The starting design was a 125-residue nanobody directed at an HTH LytTR-type domain-containing protein from Arcticibacterium luteifluviistationis. All structures and binding effects here were computed, not measured, and could be mistaken.

Target sequence: MKILNQPKFLNQTEPSMISHLQASSNYTVLTMKNGKKLISAYHLKTFEILFSDEDFIRINRANLVNSSFIKRTVLSDHGIYIQLKNKEEILIPRRRKAMLQEKYPNLFTTSQTTL

Starting nanobody: QVQLVESGGGSVQAGGSLRLSCAASGKNLLRYIIGWFRQAPGKEREGVAALLLHVGEPYYADSVKGRFTVSLDNAKNTVYLQMNSLKPEDTALYYCAALRPFGSSSNWADRVEYWGQGTQVTVSA

A model of the two together, with the target as the first chain:
């Protein structure tokens, strides 16, 4: 048995436990499905790479979301946004819609809500 | 799929140096930790050193810290293990491995998705 030094949160965190990740200044905030929050010095881009084979979607510059935690996509007068299962809302920027629709078509085909 | 090919093993006298190479190929290499494990006869395979590829962050076992250095050549997708001040107890079959960087187990071997074939290092007194 050998122990290597490594970032503490990576050693005990499975991607399936995470609802979403948010960029905050020089940190990334990880929100767990149970509501607890962890703070990491890694950039959000690093997590996007580390989770590239997991079901995470980069919604915008500040948000990386576990697709299993998305409740629906909502169309409104104010734009298009993702509603999470904890009712948080994340804007889909106008410039990212086409790419997200191409890469994740199921995000847009089954979830619509009128205001 | 990831493929790992080790090279650079051999025999050396105590106090000497060797450099092992691990050539990695495949999809999404940057998501992995590339680690070096070793197994001496009659012993369990143990983690030696590792590198989180995307960040370039190295990790070392206490027994090799200060003597071994892990590094990456991005152009060749090759991870090196520079082994200095070698001791007879460093004699082992050395394996390259690709590991998930996350998980609940403290045993790094449980995180390995891909193993190399191994390269022998022998250190004479």

Residues are numbered sequentially along each chain, without an antibody numbering scheme. The nanobody's CDR3 lay along the target's N-terminal loop, with Gly103 pairing backbone to backbone and Phe102 resting against target Leu10, Pro15 and Phe51. CDR2 met target Tyr42 and the nearby helix, while Arg31 in CDR1 formed a salt bridge with target Asp53. Each trial edited the best design so far, called the parent.

## Trial 1: R111Q

Introducing R111Q brought a steep decline in predicted binding. Arg111, in CDR3, had hydrogen-bonded to target Asn11, including its backbone. Glutamine is shorter and uncharged and may not have sustained those bonds, though the variant could not be placed reliably enough to tell.

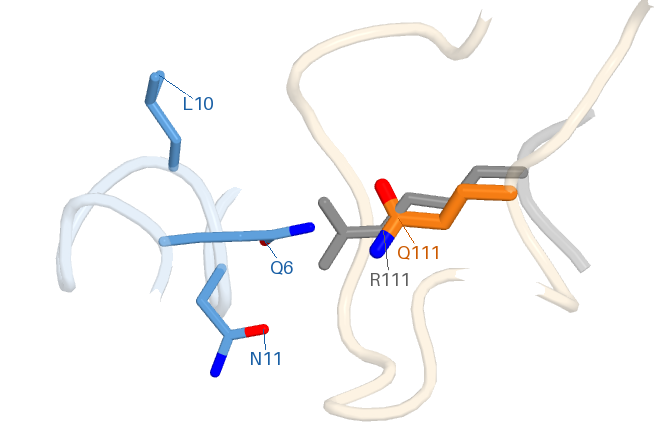
R111Q near target Gln6, Leu10 and Asn11, with the old side chain gray, the new one orange and target residues blue. Each close-up shows one of several predicted models, with close polar atoms joined by dashes; a bond that most other predictions lack is treated as absent in the text.

## Trial 2: I33A and H54Y

All told, the I33A and H54Y variant was predicted to bind more strongly. In CDR2, Tyr54 gave up histidine's hydrogen bond to target Thr46 but still lay against Thr46 and Ile49, a surface that may suit a larger ring. Position 33 in CDR1 had no consistent contact either way. Neither edit could be credited alone, and both passed into the new parent.

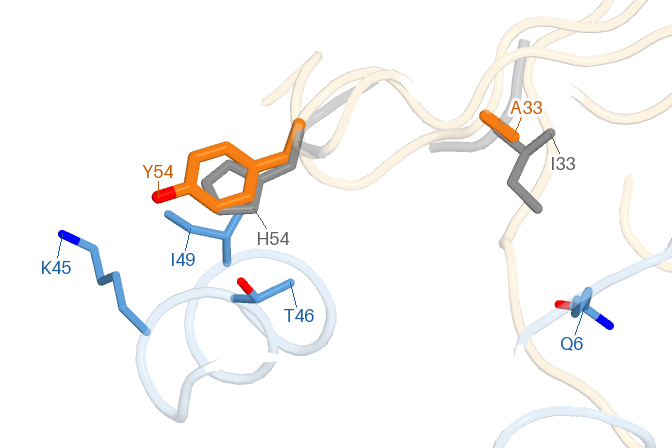
H54Y and I33A with target Gln6, Lys45, Thr46 and Ile49.

## Trial 3: L30I, L52F and G103W

After L30I, L52F and G103W, the binder showed a large loss in predicted affinity and had no dependable pose. The two leucines had only grazed the target, whereas Gly103 had bonded to the backbone of target Gln12 and Thr13. Tryptophan plausibly crowded that close approach.

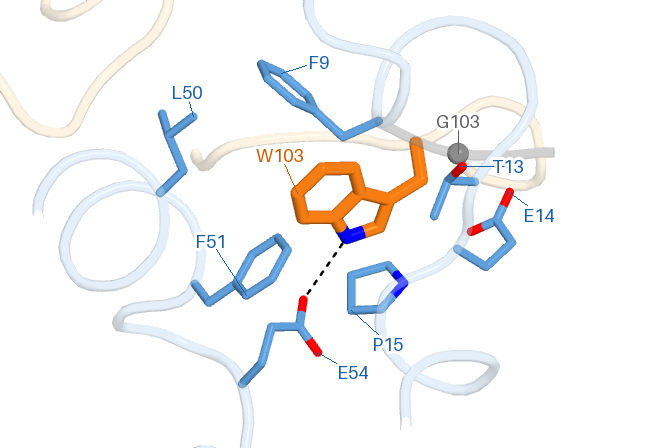
G103W among target Phe9, Thr13, Glu14, Pro15, Leu50, Phe51 and Glu54.

## Trial 4: L30M, E57I and S104Y

With L30M, E57I and S104Y, expected affinity decreased. Met30 stayed at the margin. Ile57 still touched target Tyr42 but could not hydrogen-bond to it, and Tyr104 traded serine's hydrogen bonds with target Glu14 for packing on Gln12 and Glu14. The added bulk apparently did not repay the lost polar contacts.

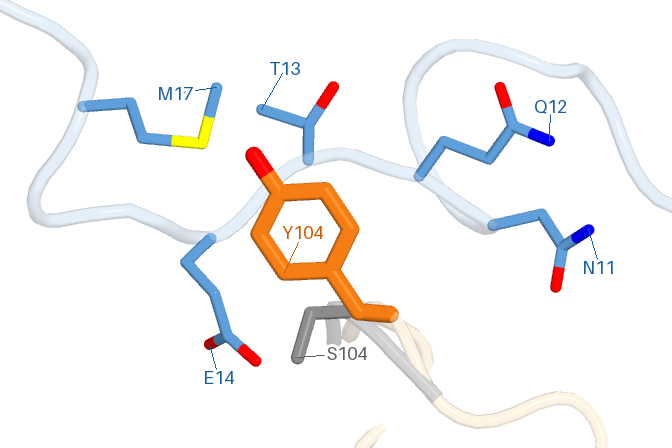
S104Y beside target Asn11, Gln12, Thr13, Glu14 and Met17.

## Trial 5: G103Y, S104L and R111S

Introducing G103Y, S104L and R111S produced a sharp drop in modelled binding. Three CDR3 anchors went together: the backbone pairing at 103, the bonds from 104 to target Glu14, and the bond Arg111 made to target Gln6 in this parent. Leu104 leaned on target Asn11 instead, while Tyr103 and Ser111 made little contact.

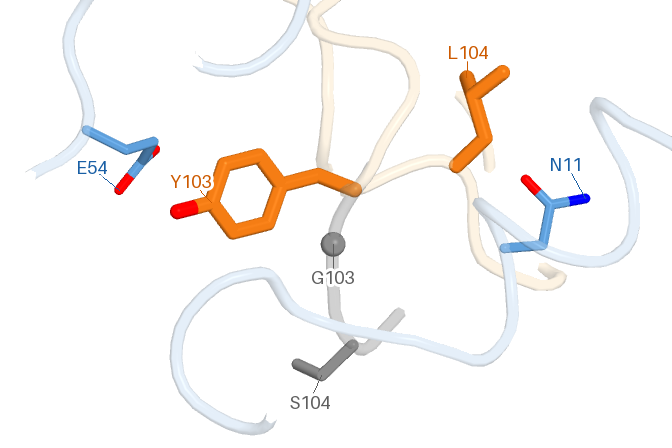
S104L and G103Y near target Asn11 and Glu54, with the old binder laid onto the new pose.

## Trial 6: R31M, Y54I and W108F

Overall, the R31M, Y54I and W108F variant was predicted to bind about as well as the parent, which was retained. Met31 lost arginine's salt bridges to target Asp53 and Glu54, but the binder's Arg100 picked up Asp53. Ile54 covered target Thr46, Ile49 and Leu50, and Phe108 met target Gln6 instead of Ile3 and Leu4. Gains and losses may have cancelled.

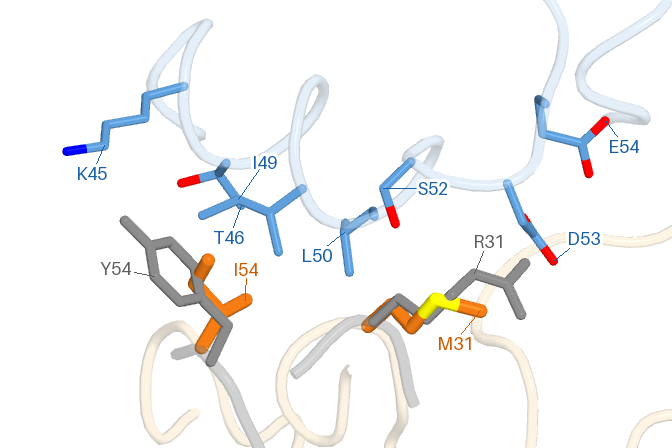
R31M and Y54I along target Lys45, Thr46, Ile49, Leu50 and Ser52 through Glu54.

## Trial 7: G103V

After G103V, the binder lost predicted affinity relative to the parent. The backbone hydrogen bonds to target Gln12 and Thr13 disappeared, and valine merely brushed the loop. This lone edit suggested that glycine, having no side chain, let the two backbones come close enough to pair.

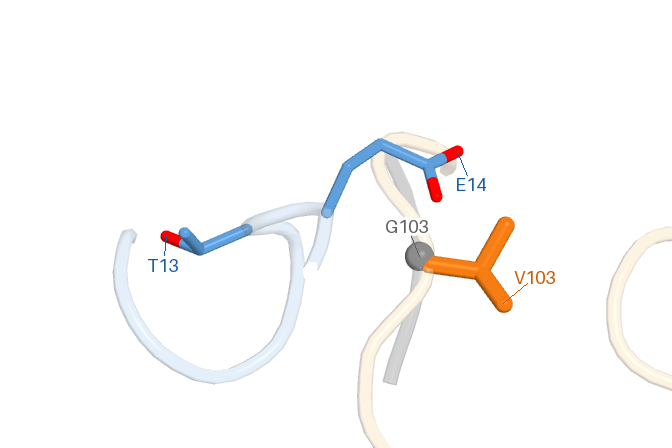
G103V next to target Thr13 and Glu14.

## Trial 8: Y59Q and R111L

With Y59Q and R111L, computed affinity fell. Tyr59 in CDR2 had spread across target Asn5, Gln6 and Pro7, but glutamine reached only Pro7. Leu111 could not replace arginine's hydrogen bond to Gln6. Either change could have loosened the hold on the N-terminal loop.

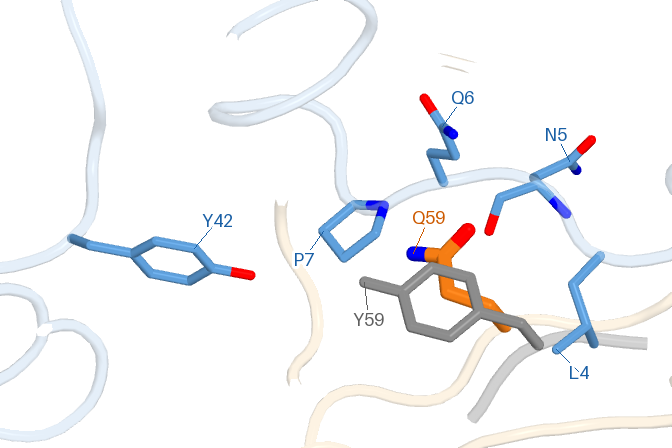
Y59Q with target Leu4 through Pro7 and Tyr42.

## Trial 9: R31I

Introducing R31I improved predicted binding, and the edit was carried forward. Isoleucine surrendered the salt bridges to target Asp53 and Glu54 while keeping contact with Leu50. The pose shifted, bringing the binder's Ala33 and Tyr59 onto target Phe9 and letting Tyr59 hydrogen-bond to target Tyr42. Exposed salt bridges are often worth little, and the benefit may have come from this reseating.

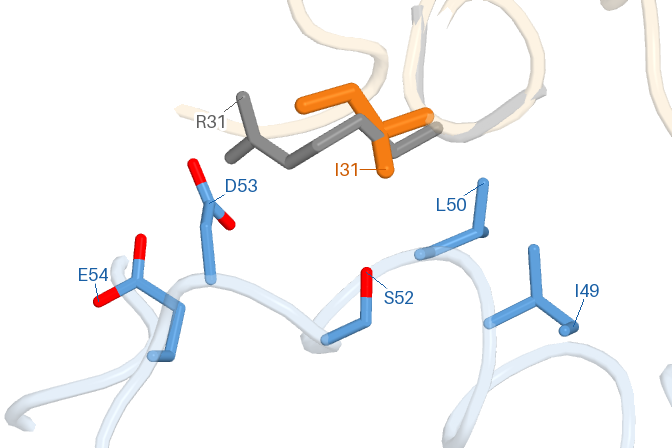
R31I beside target Ile49, Leu50, Ser52, Asp53 and Glu54.

## Trial 10: S104D

On balance, the S104D variant was predicted to bind more weakly. The backbone hydrogen bond to target Glu14 survived, but serine's side-chain bond gave way to a negative charge beside the glutamate. Repulsion was the likely cost.

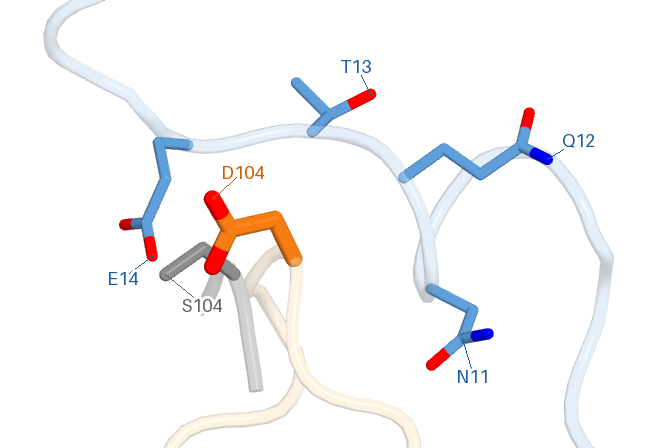
S104D alongside target Asn11 through Glu14.

## Trial 11: E57D, L99F and S106V

After E57D, L99F and S106V, the binder gained predicted affinity and became the parent. The shorter Asp57 preserved the hydrogen bond to target Tyr42, while two CDR3 positions that had lacked stable contacts joined in. Phe99 settled against target Phe9 and Leu10, and Val106 rested on target Gln12 with its backbone bonded to Gln6. Covering more hydrophobic surface probably helped, though no edit was tested separately.

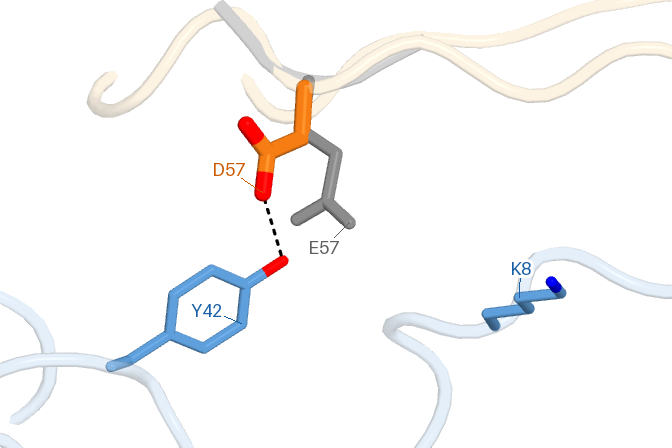
E57D near target Lys8 and Tyr42.

## Trial 12: I31F, Y54L and S104G

With I31F, Y54L and S104G, expected affinity plunged, and no trustworthy pose emerged. The edits enlarged the residue facing target Leu50, removed the ring over Thr46 and Ile49, and deleted the hydroxyl that bonded to Glu14. Their individual costs could not be separated.

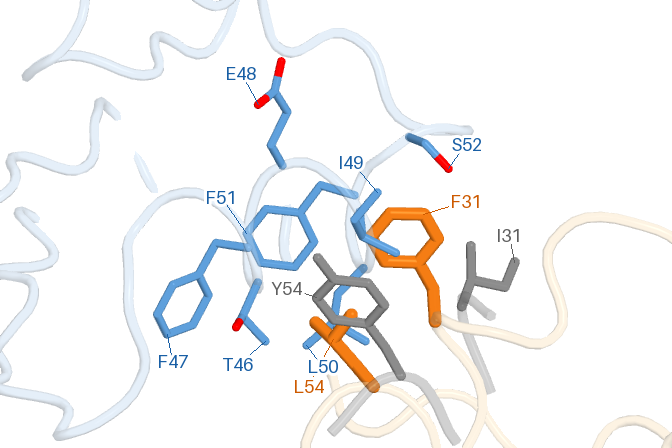
Y54L and I31F along target Thr46 through Ser52, with the variant laid onto the parent's pose.

## Trial 13: S105G and N107Y

Introducing S105G and N107Y caused a large decline in predicted binding. Both CDR3 positions had been peripheral, and Gly105 remained so. Tyr107 reached target Lys2 and Ile3, while the binder's Ala33 and Phe99 came off target Phe9. Gripping the tip of the chain may have disturbed more valuable packing.

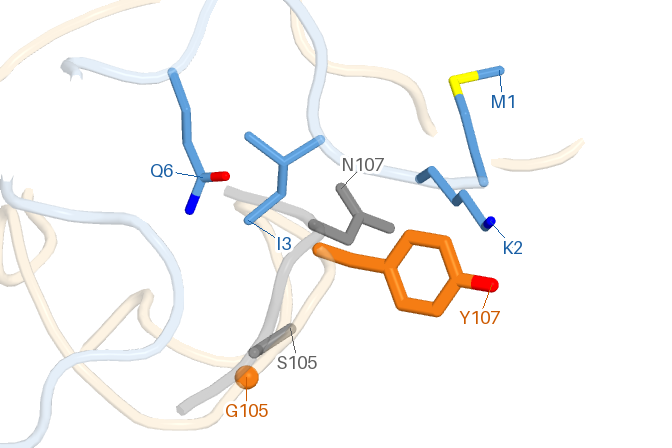
N107Y and S105G with target Met1, Lys2, Ile3 and Gln6.

## Trial 14: S105G

The variant carrying S105G alone was predicted to bind much like the parent and was not adopted. Serine and glycine both just skimmed target Gln12, and Val106's lost packing there seemed to cost little. That pointed to N107Y, alone or in combination, as the previous trial's problem.

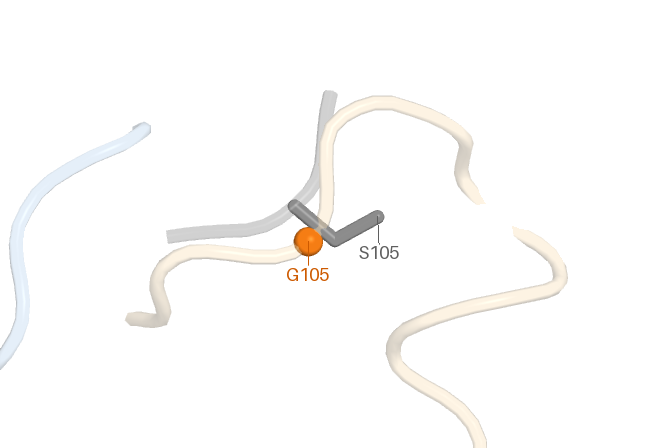
S105G, with no target residue close enough to draw.

## Trial 15: G56P, N107Y and E113A

After G56P, N107Y and E113A, the binder suffered a heavy loss in computed affinity, leaving its position uncertain. Neither Gly56 nor Glu113 had held a lasting contact, so contacts explained little. Tyr107 was again suspect, and proline may have strained CDR2.

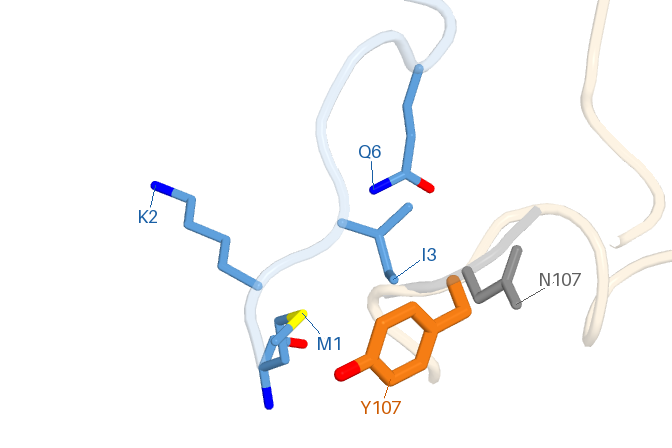
N107Y near target Met1, Lys2, Ile3 and Gln6, with the variant laid onto the parent's pose.

## Trial 16: S105G and A109E

With S105G and A109E, predicted affinity stayed about level, and the parent stood. Position 109 in CDR3 did not engage the target as either residue, which probably left room for a charge. Val106 and Arg111 lost packing on target Gln12 and Leu10, respectively, without evident penalty.

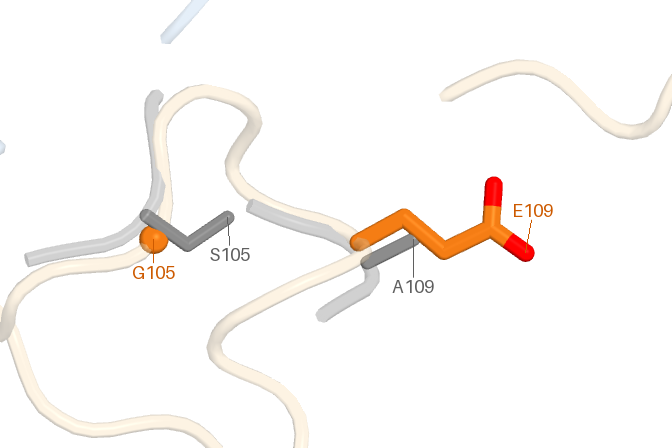
S105G and A109E, with no target residue near enough to show.

## Trial 17: P58T, S105G and N107Y

Introducing P58T, S105G and N107Y lowered modelled binding. Thr58 in CDR2 stayed clear of the target, Gly105 gained a backbone bond to target Asn11, and Tyr107 lay on target Ile3 and Gln6. The binder shifted, however, taking Ala33 and Leu52 off target Phe9 and Leu52 off target Tyr42, which likely outweighed the gains.

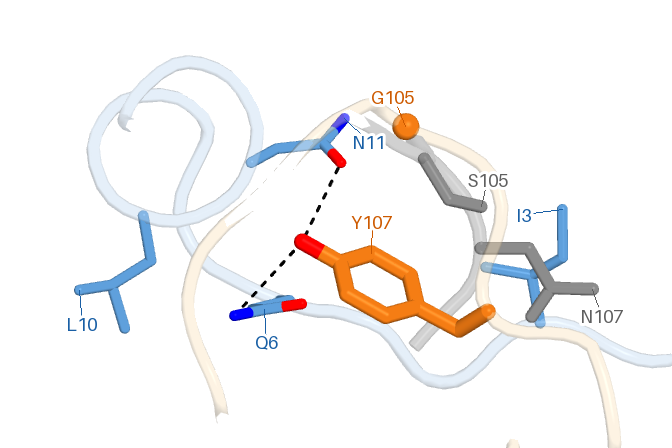
N107Y and S105G with target Ile3, Gln6, Leu10 and Asn11.

## Trial 18: P58T and N107Y

Taken together, P58T and N107Y gave a variant predicted to bind more weakly. Tyr107 met target Met1 and Ile3, and the binder's Glu46 formed a salt bridge with target Lys2. Yet the pose moved again and shed the same Phe9 and Tyr42 contacts, suggesting another poor exchange.

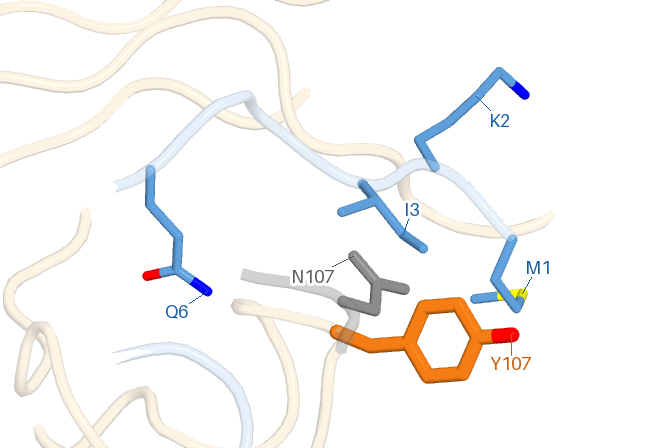
N107Y beside target Met1, Lys2, Ile3 and Gln6.

## What this target wants

The best design came from trial 11 and carried R31I, I33A, H54Y, E57D, L99F and S106V. It was predicted to bind far better than the start, with moderate confidence in its interface.

Final nanobody: QVQLVESGGGSVQAGGSLRLSCAASGKNLLIYAIGWFRQAPGKEREGVAALLLYVGDPYYADSVKGRFTVSLDNAKNTVYLQMNSLKPEDTALYYCAAFRPFGSSVNWADRVEYWGQGTQVTVSA

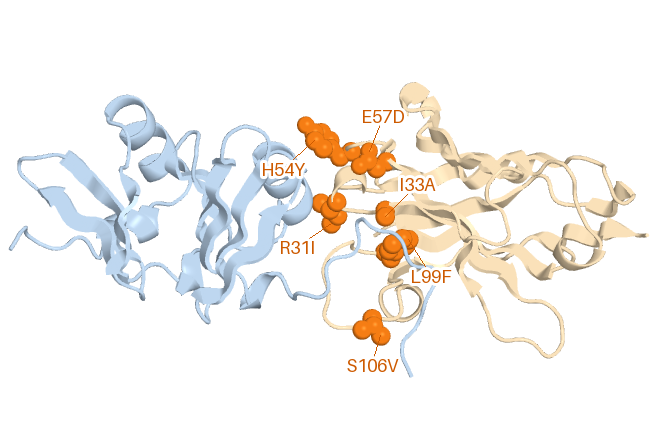
The final complex, with the target pale blue, the binder pale orange and side chains that differ from the start as orange spheres.

The predictions favored hydrophobic cover for two target patches. The binder's Ala33, Leu52 and Phe99 gathered around Phe9, while Ile31 and Tyr54 lay along the helix at Thr46, Ile49 and Leu50. Phe102, never varied, nestled among target residues including Pro15, Ile18, Phe47 and Phe51, and Arg100 paired with target Asp53 and Glu54.

Along the target's N-terminal loop, the predictions favored glycine at binder position 103 for backbone pairing and a small hydrogen-bond donor, serine, at 104 facing Glu14. They also supported keeping Tyr59 over target Pro7, Arg111 by target Asn11, and a hydrogen-bond acceptor at 57 for target Tyr42, although Tyr59 and the acceptor were only changed alongside other edits. Positions 105 and 109 looked tolerant.

The changes to avoid, on these predictions, were bulk at 103, negative charge at 104, loss of Arg111, and tyrosine at 107, which tended to reach the target's N-terminus at the expense of contacts with Phe9.